# Reading the interface between a minibinder and a DUF1805 protein

An aspartate in a loop of the target stands out in a largely hydrophobic site, because its backbone hydrogen-bonds directly to the backbone of the binder. The target is a DUF1805 domain-containing protein from unclassified Elusimicrobiota, and the binder is a 63-residue minibinder that meets it with two helices. All structures and binding outcomes here come from computation, and none has been measured.

Target sequence: MNTIDIKIGNKNEVGYEIKMQNAVLVLVKTEKGFVMCGYLDIKTAEKLGDAACIVRGVKSVDDLLNAKIVEMTKKAEKLGIKLGVTGREALEKLS

Starting binder sequence: PLSKDQALEKFKADLARDSQAEIARLGVTDPKEKEAIYIKWMAKHAPSFLADLARAEEAEANS

Here is the predicted structure of the unmutated complex.
Amino acid sequence: MNTIDIKIGNKNEVGYEIKMQNAVLVLVKTEKGFVMCGYLDIKTAEKLGDAACIVRGVKSVDDLLNAKIVEMTKKAEKLGIKLGVTGREALEKLS
Amino acid sequence: PLSKDQALEKFKADLARDSQAEIARLGVTDPKEKEAIYIKWMAKHAPSFLADLARAEEAEANS
């Protein structure tokens, strides 16, 4: 598991890059929620009450920060996150 | 709470157990169908892994 320190606004957050057998899982977890690559089941995250956003086609935390949000839970939407913003922009509202 | 490494190992174990059990139960032999089942279970277990990871991070911050 590769951990990457990143700065979101004035906060230091941690990103993760996890090599699995058939995939690389990329995510950043913050105080209010997280952004993850497309291997997240959004319906399960919704049932758990998470503020969660999905990006696709990413292989690194840097890719995730620059990628566009394509799905989110209702809790993420209530925090002011809109589809098509970057992962960095979404994380600014989640931190 | 689990450490970050323990959370990852639990996630991998849960994924392997459930995907392999479904493949065996359904008698799936096509590699693409096996991969779809693996990805489905990865997606289903990811939220629990993220919850475990968040707890590990909180425990580290409070220690």

That aspartate is target Asp41. Each trial changes only the binder and is compared with the template, meaning the best design so far.

## The strands around target Phe34

Trial 1. With valine in place of Leu50, does the binder still hold onto the target as well as before?

Prediction: Yes, and far better. On the binder's second helix, Leu50 rests against target Leu27, Phe34 and Met36. Valine keeps the first two and trades Met36 for Lys29, while binder Met42, Ala43 and Lys44 gain contacts with target Met20, Tyr39 and Asp41, respectively. A shorter hydrophobic side chain may let the helix settle more snugly. Val50 joins the template.

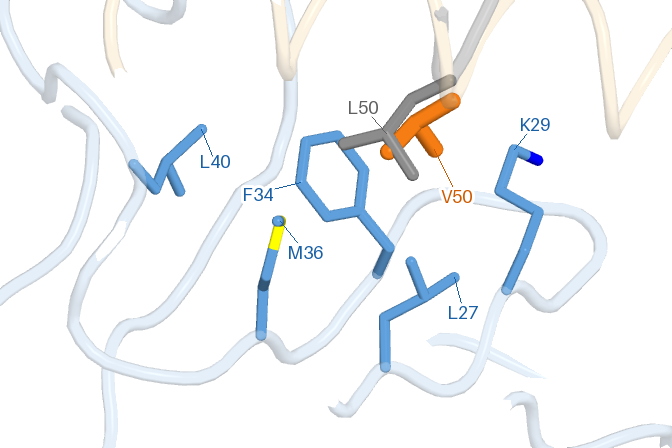
Valine in place of Leu50 near target Leu27, Lys29, Phe34 and Met36, with the old side chain gray, the new one orange and target residues blue. These views use one predicted model apiece and draw its polar contacts as dashes; the discussion ignores those that don't recur across predictions.

Trial 2. Is it true that alanine in place of Leu8, with isoleucine in place of Val50, binds more poorly than the template?

Prediction: Yes, far more poorly. Position 8, on the first helix, exchanges target Ile18 for Met1, and Ile50 meets target Phe34 and Met36 but leaves Leu27 and Lys29. A new salt bridge from binder Glu57 to target Lys29 evidently does not compensate. Either change could be responsible.

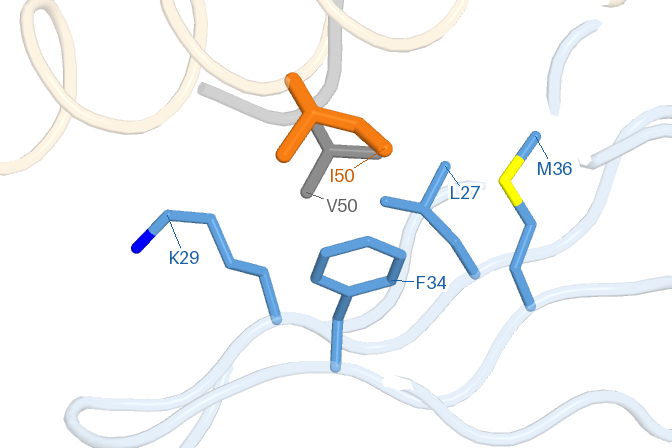
Isoleucine in place of Val50, with target Leu27, Lys29, Phe34 and Met36.

## Beside target Asp41

Trial 3. Where does a variant with glutamate in place of Asp5 and arginine in place of Lys44 stand?

Prediction: About level with the template, which is kept. Both changes preserve charge. Position 5 only grazes target Met1 either way, and arginine retains lysine's salt bridge to target Asp41.

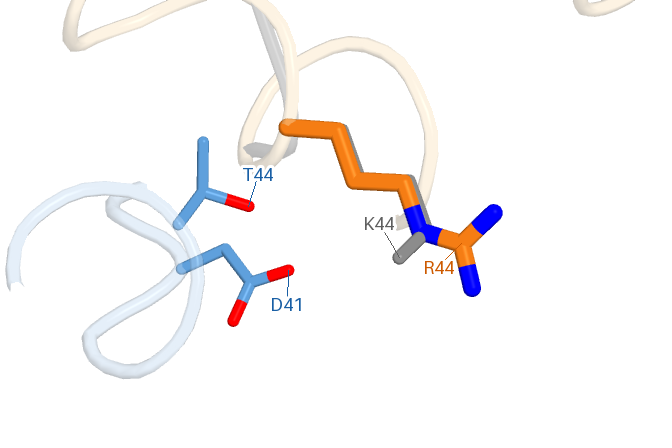
Arginine in place of Lys44, with target Asp41 and Thr44.

Trial 4. With only arginine in place of Lys44, does the binder become less sticky?

Prediction: No, it is about equally sticky. Either positive side chain pairs with target Asp41. An added hydrogen bond from binder Tyr38 to the backbone of target Gln21 brings no clear benefit, and Lys44 stays.

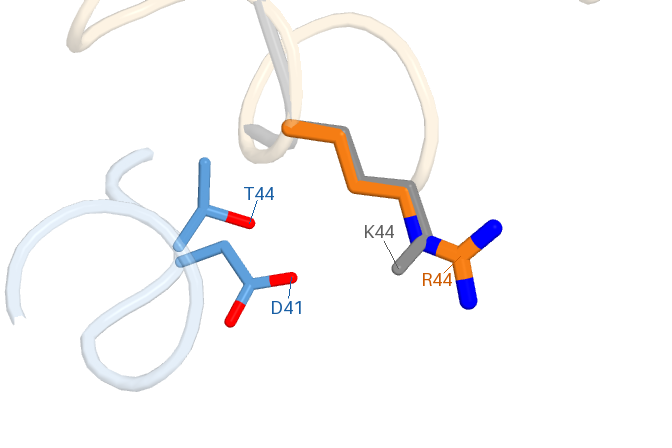
Target Asp41 and Thr44 beside arginine in place of Lys44.

## The patch around target Met20 and Leu25

Trial 5. With isoleucine in place of Met42, does binding go down?

Prediction: Yes, sharply. The long, flexible methionine spans target Met20, Ala23, Leu25 and Tyr39, whereas isoleucine reaches only Leu25. Both are hydrophobic, so reach and shape probably make the difference.

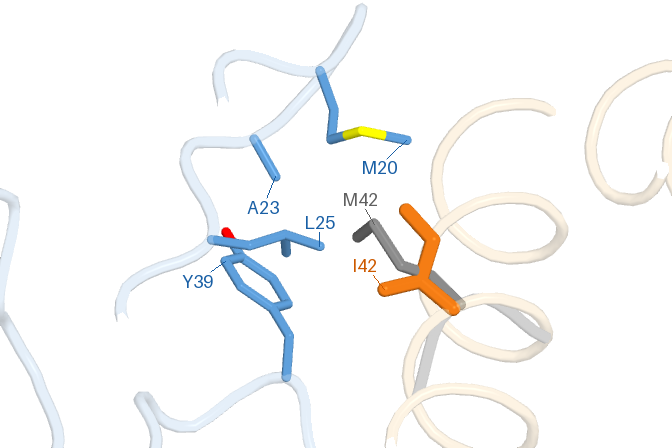
Isoleucine in place of Met42, with target Met20, Ala23, Leu25 and Tyr39.

Trial 6. How does valine in place of Phe11 affect binding?

Prediction: It erodes binding severely. The phenylalanine ring extends from the first helix to cover target Met20 and Leu25. Valine is plausibly too short to do so, though the variant cannot be placed reliably on the target.

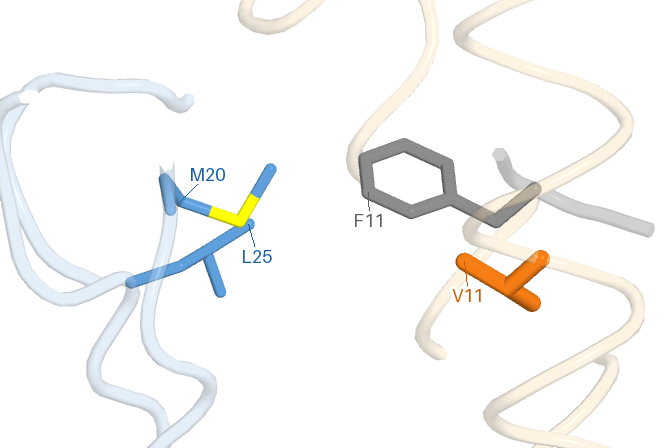
Valine in place of Phe11, with target Met20 and Leu25.

Trial 7. Does the binder hold on as well with valine in place of Met42 and arginine in place of Lys44?

Prediction: No, far less well. Val42 retains only target Leu25, and Arg44 loses the salt bridge to target Asp41. Since arginine alone is tolerated, valine is the likelier cause, apparently falling short as isoleucine does.

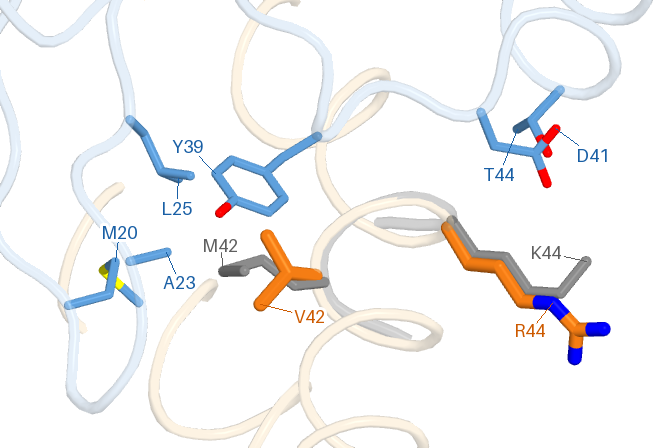
Valine in place of Met42 and arginine in place of Lys44, with target Met20, Leu25, Tyr39 and Asp41.

## Target Tyr16 and Asn22

Trial 8. Would a colleague be right to expect poorer binding from tryptophan in place of Lys4 and asparagine in place of Glu35?

Prediction: Yes, much poorer. In the template, Lys4 lies against target Tyr16 and Glu35 hydrogen-bonds to target Asn22. The variant has no dependable bound arrangement, so contacts cannot tell us which change matters.

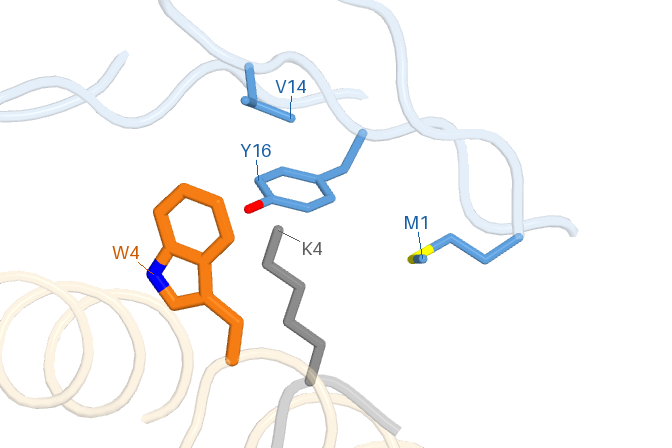
Tryptophan in place of Lys4, with target Met1, Val14 and Tyr16.

Trial 9. Where do methionine in place of Lys4 and leucine in place of Glu35 leave the binder?

Prediction: Far behind the template. Met4 merely brushes target Met1 and Tyr16. Leu35 still touches target Asn22, but its hydrocarbon side chain cannot form the hydrogen bond. Either loss may contribute.

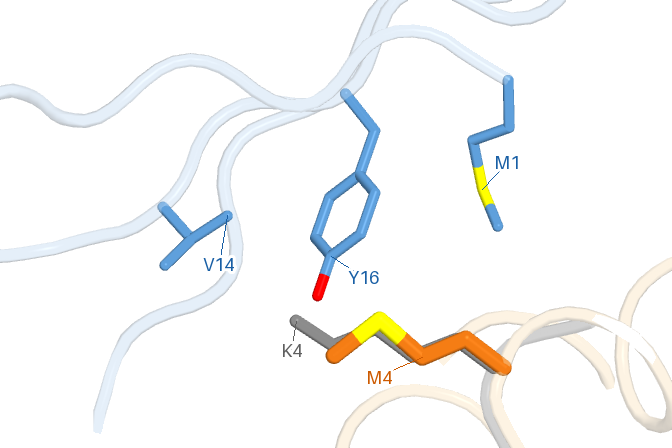
Methionine in place of Lys4, with target Met1, Val14 and Tyr16.

## Along the binder's helices

Trial 10. Is the binder less sticky with glutamate in place of Met42 and asparagine in place of Val50?

Prediction: Yes, far less sticky, and its position on the target is uncertain. Met42 normally covers the patch around target Leu25, and Val50 the one around target Leu27 and Phe34. Burying polar groups there probably costs favorable interactions with water for little return.

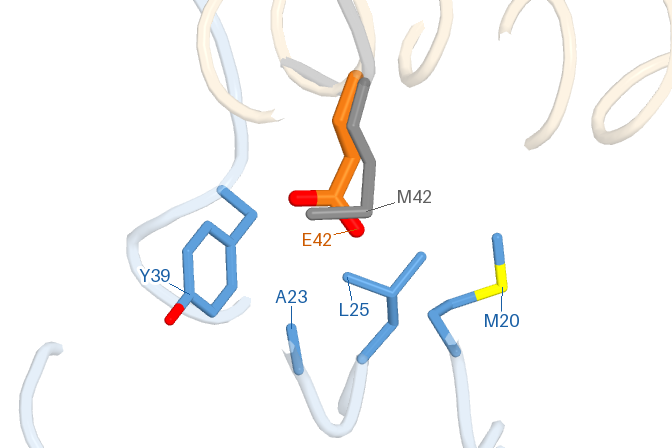
Glutamate in place of Met42, laid onto the template's pose, with target Met20, Ala23, Leu25 and Tyr39.

Trial 11. Does binding fall with glycine in place of Leu15 and leucine in place of Ala43?

Prediction: Yes, steeply, and no convincing complex emerges. Leu15 only skims target Met20, while Ala43 sits against target Tyr39, Leu40 and Asp41 and makes the backbone hydrogen bond. Leucine might crowd that loop, and glycine might loosen the first helix.

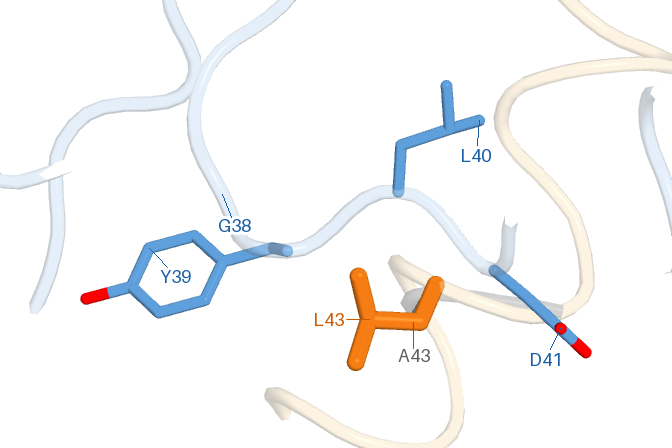
Leucine in place of Ala43, with target Gly38, Tyr39, Leu40 and Asp41.

Trial 12. What do tyrosines in place of both Leu53 and Glu57 do to binding?

Prediction: They weaken it greatly. Leu53 fits among target Met1, Tyr16 and Leu27, and Glu57 hydrogen-bonds to that same Tyr16. Two rings may be too bulky here, but there is no trustworthy structure to show it.

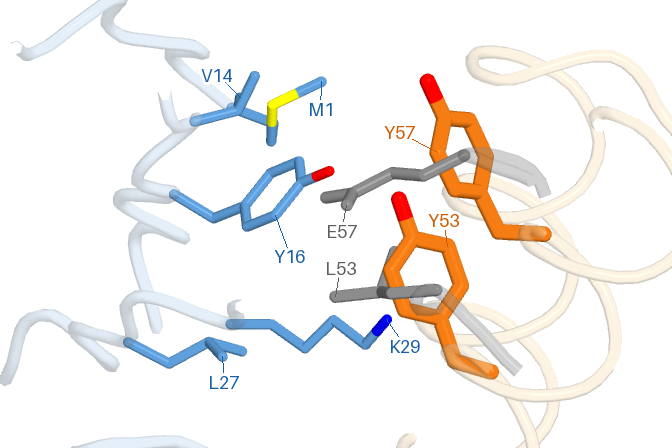
Tyrosines in place of Leu53 and Glu57, with target Met1, Tyr16, Leu27 and Lys29.

Trial 13. With asparagine in place of Glu35 and lysine in place of Glu58, does the binder hold on as before?

Prediction: Yes, about as well. Asn35 keeps the hydrogen bond to target Asn22, and position 58 has no lasting target contact with either charge. This points toward tryptophan as the problem in trial 8. The template is unchanged.

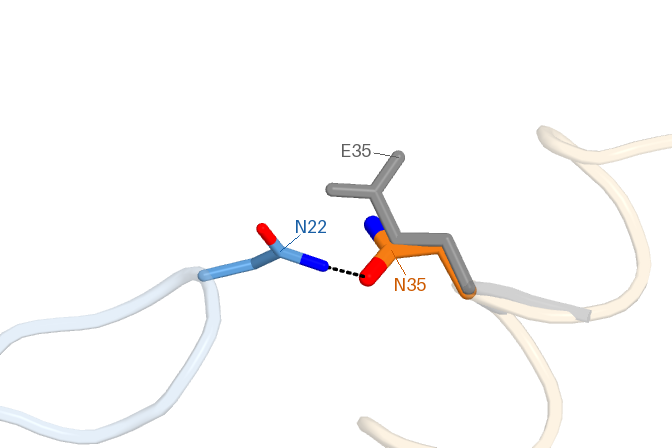
Asparagine in place of Glu35, with target Asn22.

Trial 14. Is it true that serine in place of Ile39 weakens binding?

Prediction: No, binding is comparable. Serine still touches target Tyr39, which suggests that this contact does not need a large hydrophobic side chain. The template keeps Ile39.

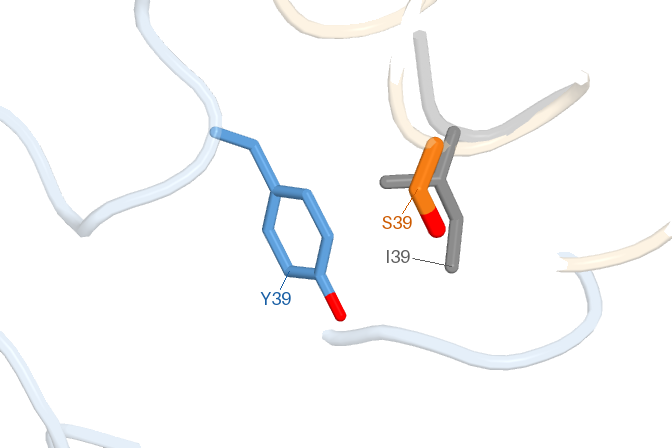
Serine in place of binder Ile39, with target Tyr39.

Trial 15. Where does the binder stand with tryptophans in place of Pro47 and Leu53?

Prediction: Far behind the template, with no reliable placement. Pro47 nestles against target Leu40, Thr44 and Ala45, and Leu53 against target Met1, Tyr16 and Leu27. Tryptophan may overfill either space.

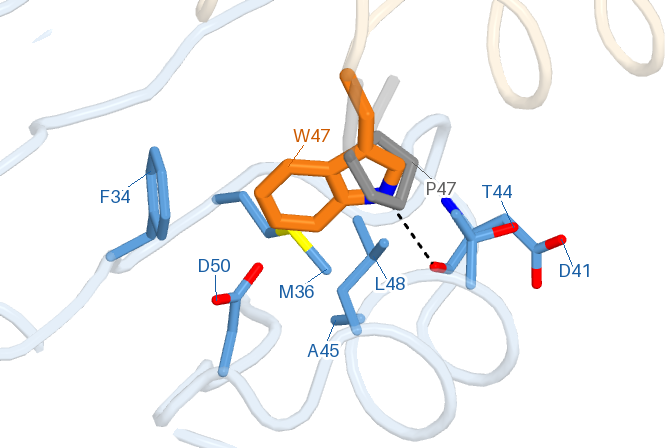
Tryptophan in place of Pro47, with target residues including Thr44, Ala45 and Leu48.

Trial 16. Do isoleucine in place of Lys4 and tyrosine in place of Ala46 make the binder less sticky?

Prediction: Yes, much less. Ala46 tucks against target Met36 and Leu40, where a ring may not fit, and isoleucine may not reproduce lysine's contact with target Tyr16. The variant's bound structure is too uncertain to separate these ideas.

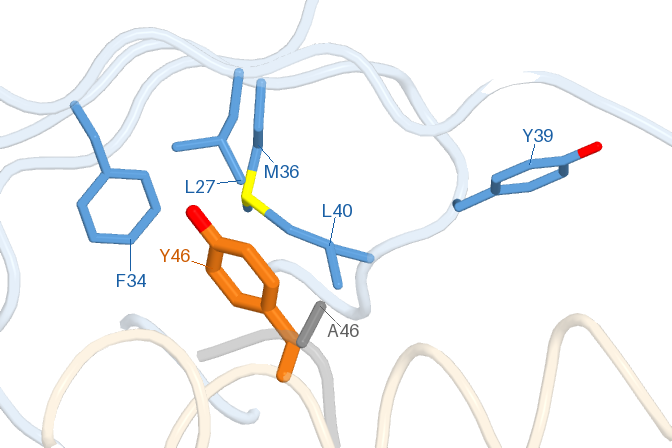
Tyrosine in place of Ala46, with target Leu27, Phe34, Met36, Tyr39 and Leu40.

## Where the second helix meets strands and loops

Trial 17. Does binding go down with isoleucine in place of Val50 alone?

Prediction: Yes, it goes down. Isoleucine keeps target Leu27 and Phe34 but loses Lys29, and binder Met42, Ala46 and Leu53 also lose packing. Like leucine, it is one carbon larger than valine and may prop the helix away. The larger drop in trial 2 suggests that alanine at position 8 adds its own cost.

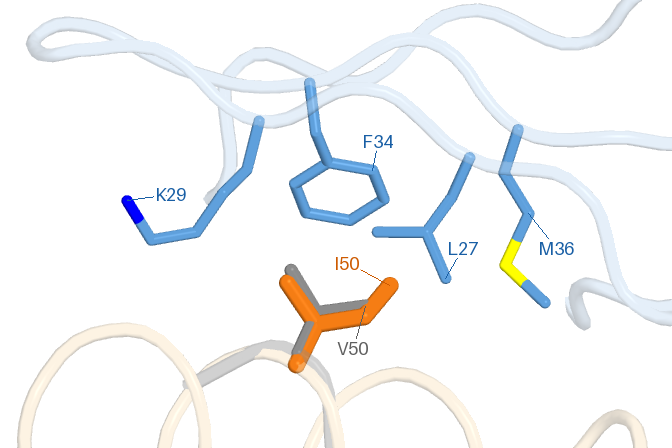
Target Leu27, Lys29, Phe34 and Met36 around isoleucine in place of Val50.

Trial 18. How do glycines in place of Ala43 and Ala54 affect binding?

Prediction: They boost it. Gly43 gives up alanine's packing on the target loop but keeps the backbone hydrogen bond to Asp41, and Gly54 now hardly reaches target Lys29. Binder Pro47 gains target Leu48, while binder Ala46 loses target Leu40. These contacts do not readily explain the gain, particularly as glycine usually destabilizes helices, and neither change can be credited alone. Both join the template.

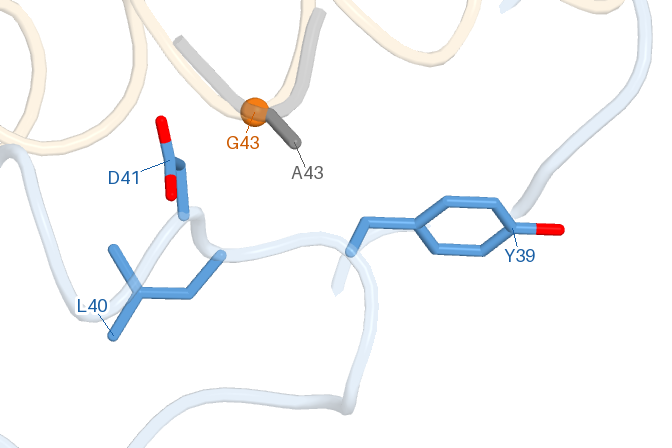
Glycine in place of Ala43, with target Tyr39, Leu40 and Asp41.

Trial 19. Does this template hold on as well with asparagine in place of Glu35?

Prediction: Yes, about as well. The hydrogen bond to target Asn22 persists, so the negative charge seems dispensable. Binder Tyr38 adds a hydrogen bond to the backbone of target Gln21 without evident benefit, and Glu35 stays.

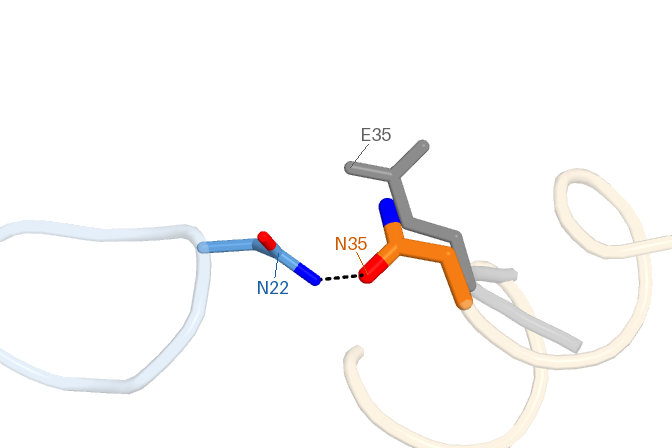
Target Asn22 beside asparagine in place of Glu35.

## The whole interface

The best design overall comes from trial 18. It carries Gly43, Val50 and Gly54, has a confidently modelled interface, and is predicted to bind far better than the start.

Final binder sequence: PLSKDQALEKFKADLARDSQAEIARLGVTDPKEKEAIYIKWMGKHAPSFVADLGRAEEAEANS

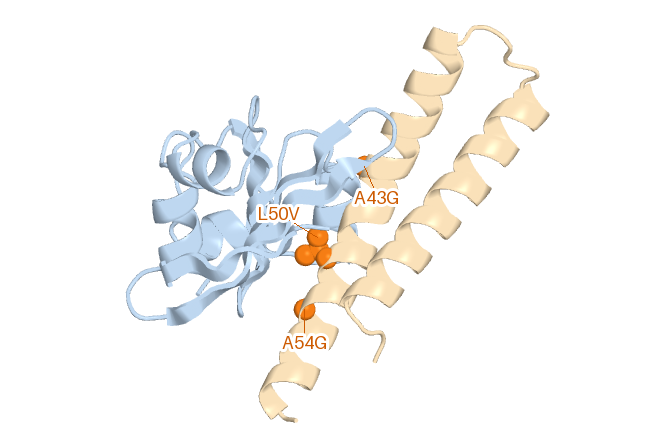
The final complex, with the target pale blue, the binder pale orange and the side chains that differ from the start as orange spheres.

The predictions favor hydrophobic side chains matched in size to each patch. Around target Met20 and Leu25, that means the ring of binder Phe11 and the reach of Met42, probably helped by Leu8 against target Ile18. Over target Leu27 and Phe34, position 50 does better with valine than with leucine or isoleucine. Glycines at 43 and 54 are favored as a pair, with the backbone hydrogen bond to target Asp41 intact.

Among the binder's polar positions, 44 accepts lysine or arginine, and 35 accepts glutamate or asparagine. Lys4 and Glu57 seem worth keeping beside target Tyr16. The predictions disfavor shorter, branched side chains at 11 and 42. On the less certain evidence of paired changes, they also disfavor polar groups at 42 and 50 and added bulk at 43, 46, 47 and 53.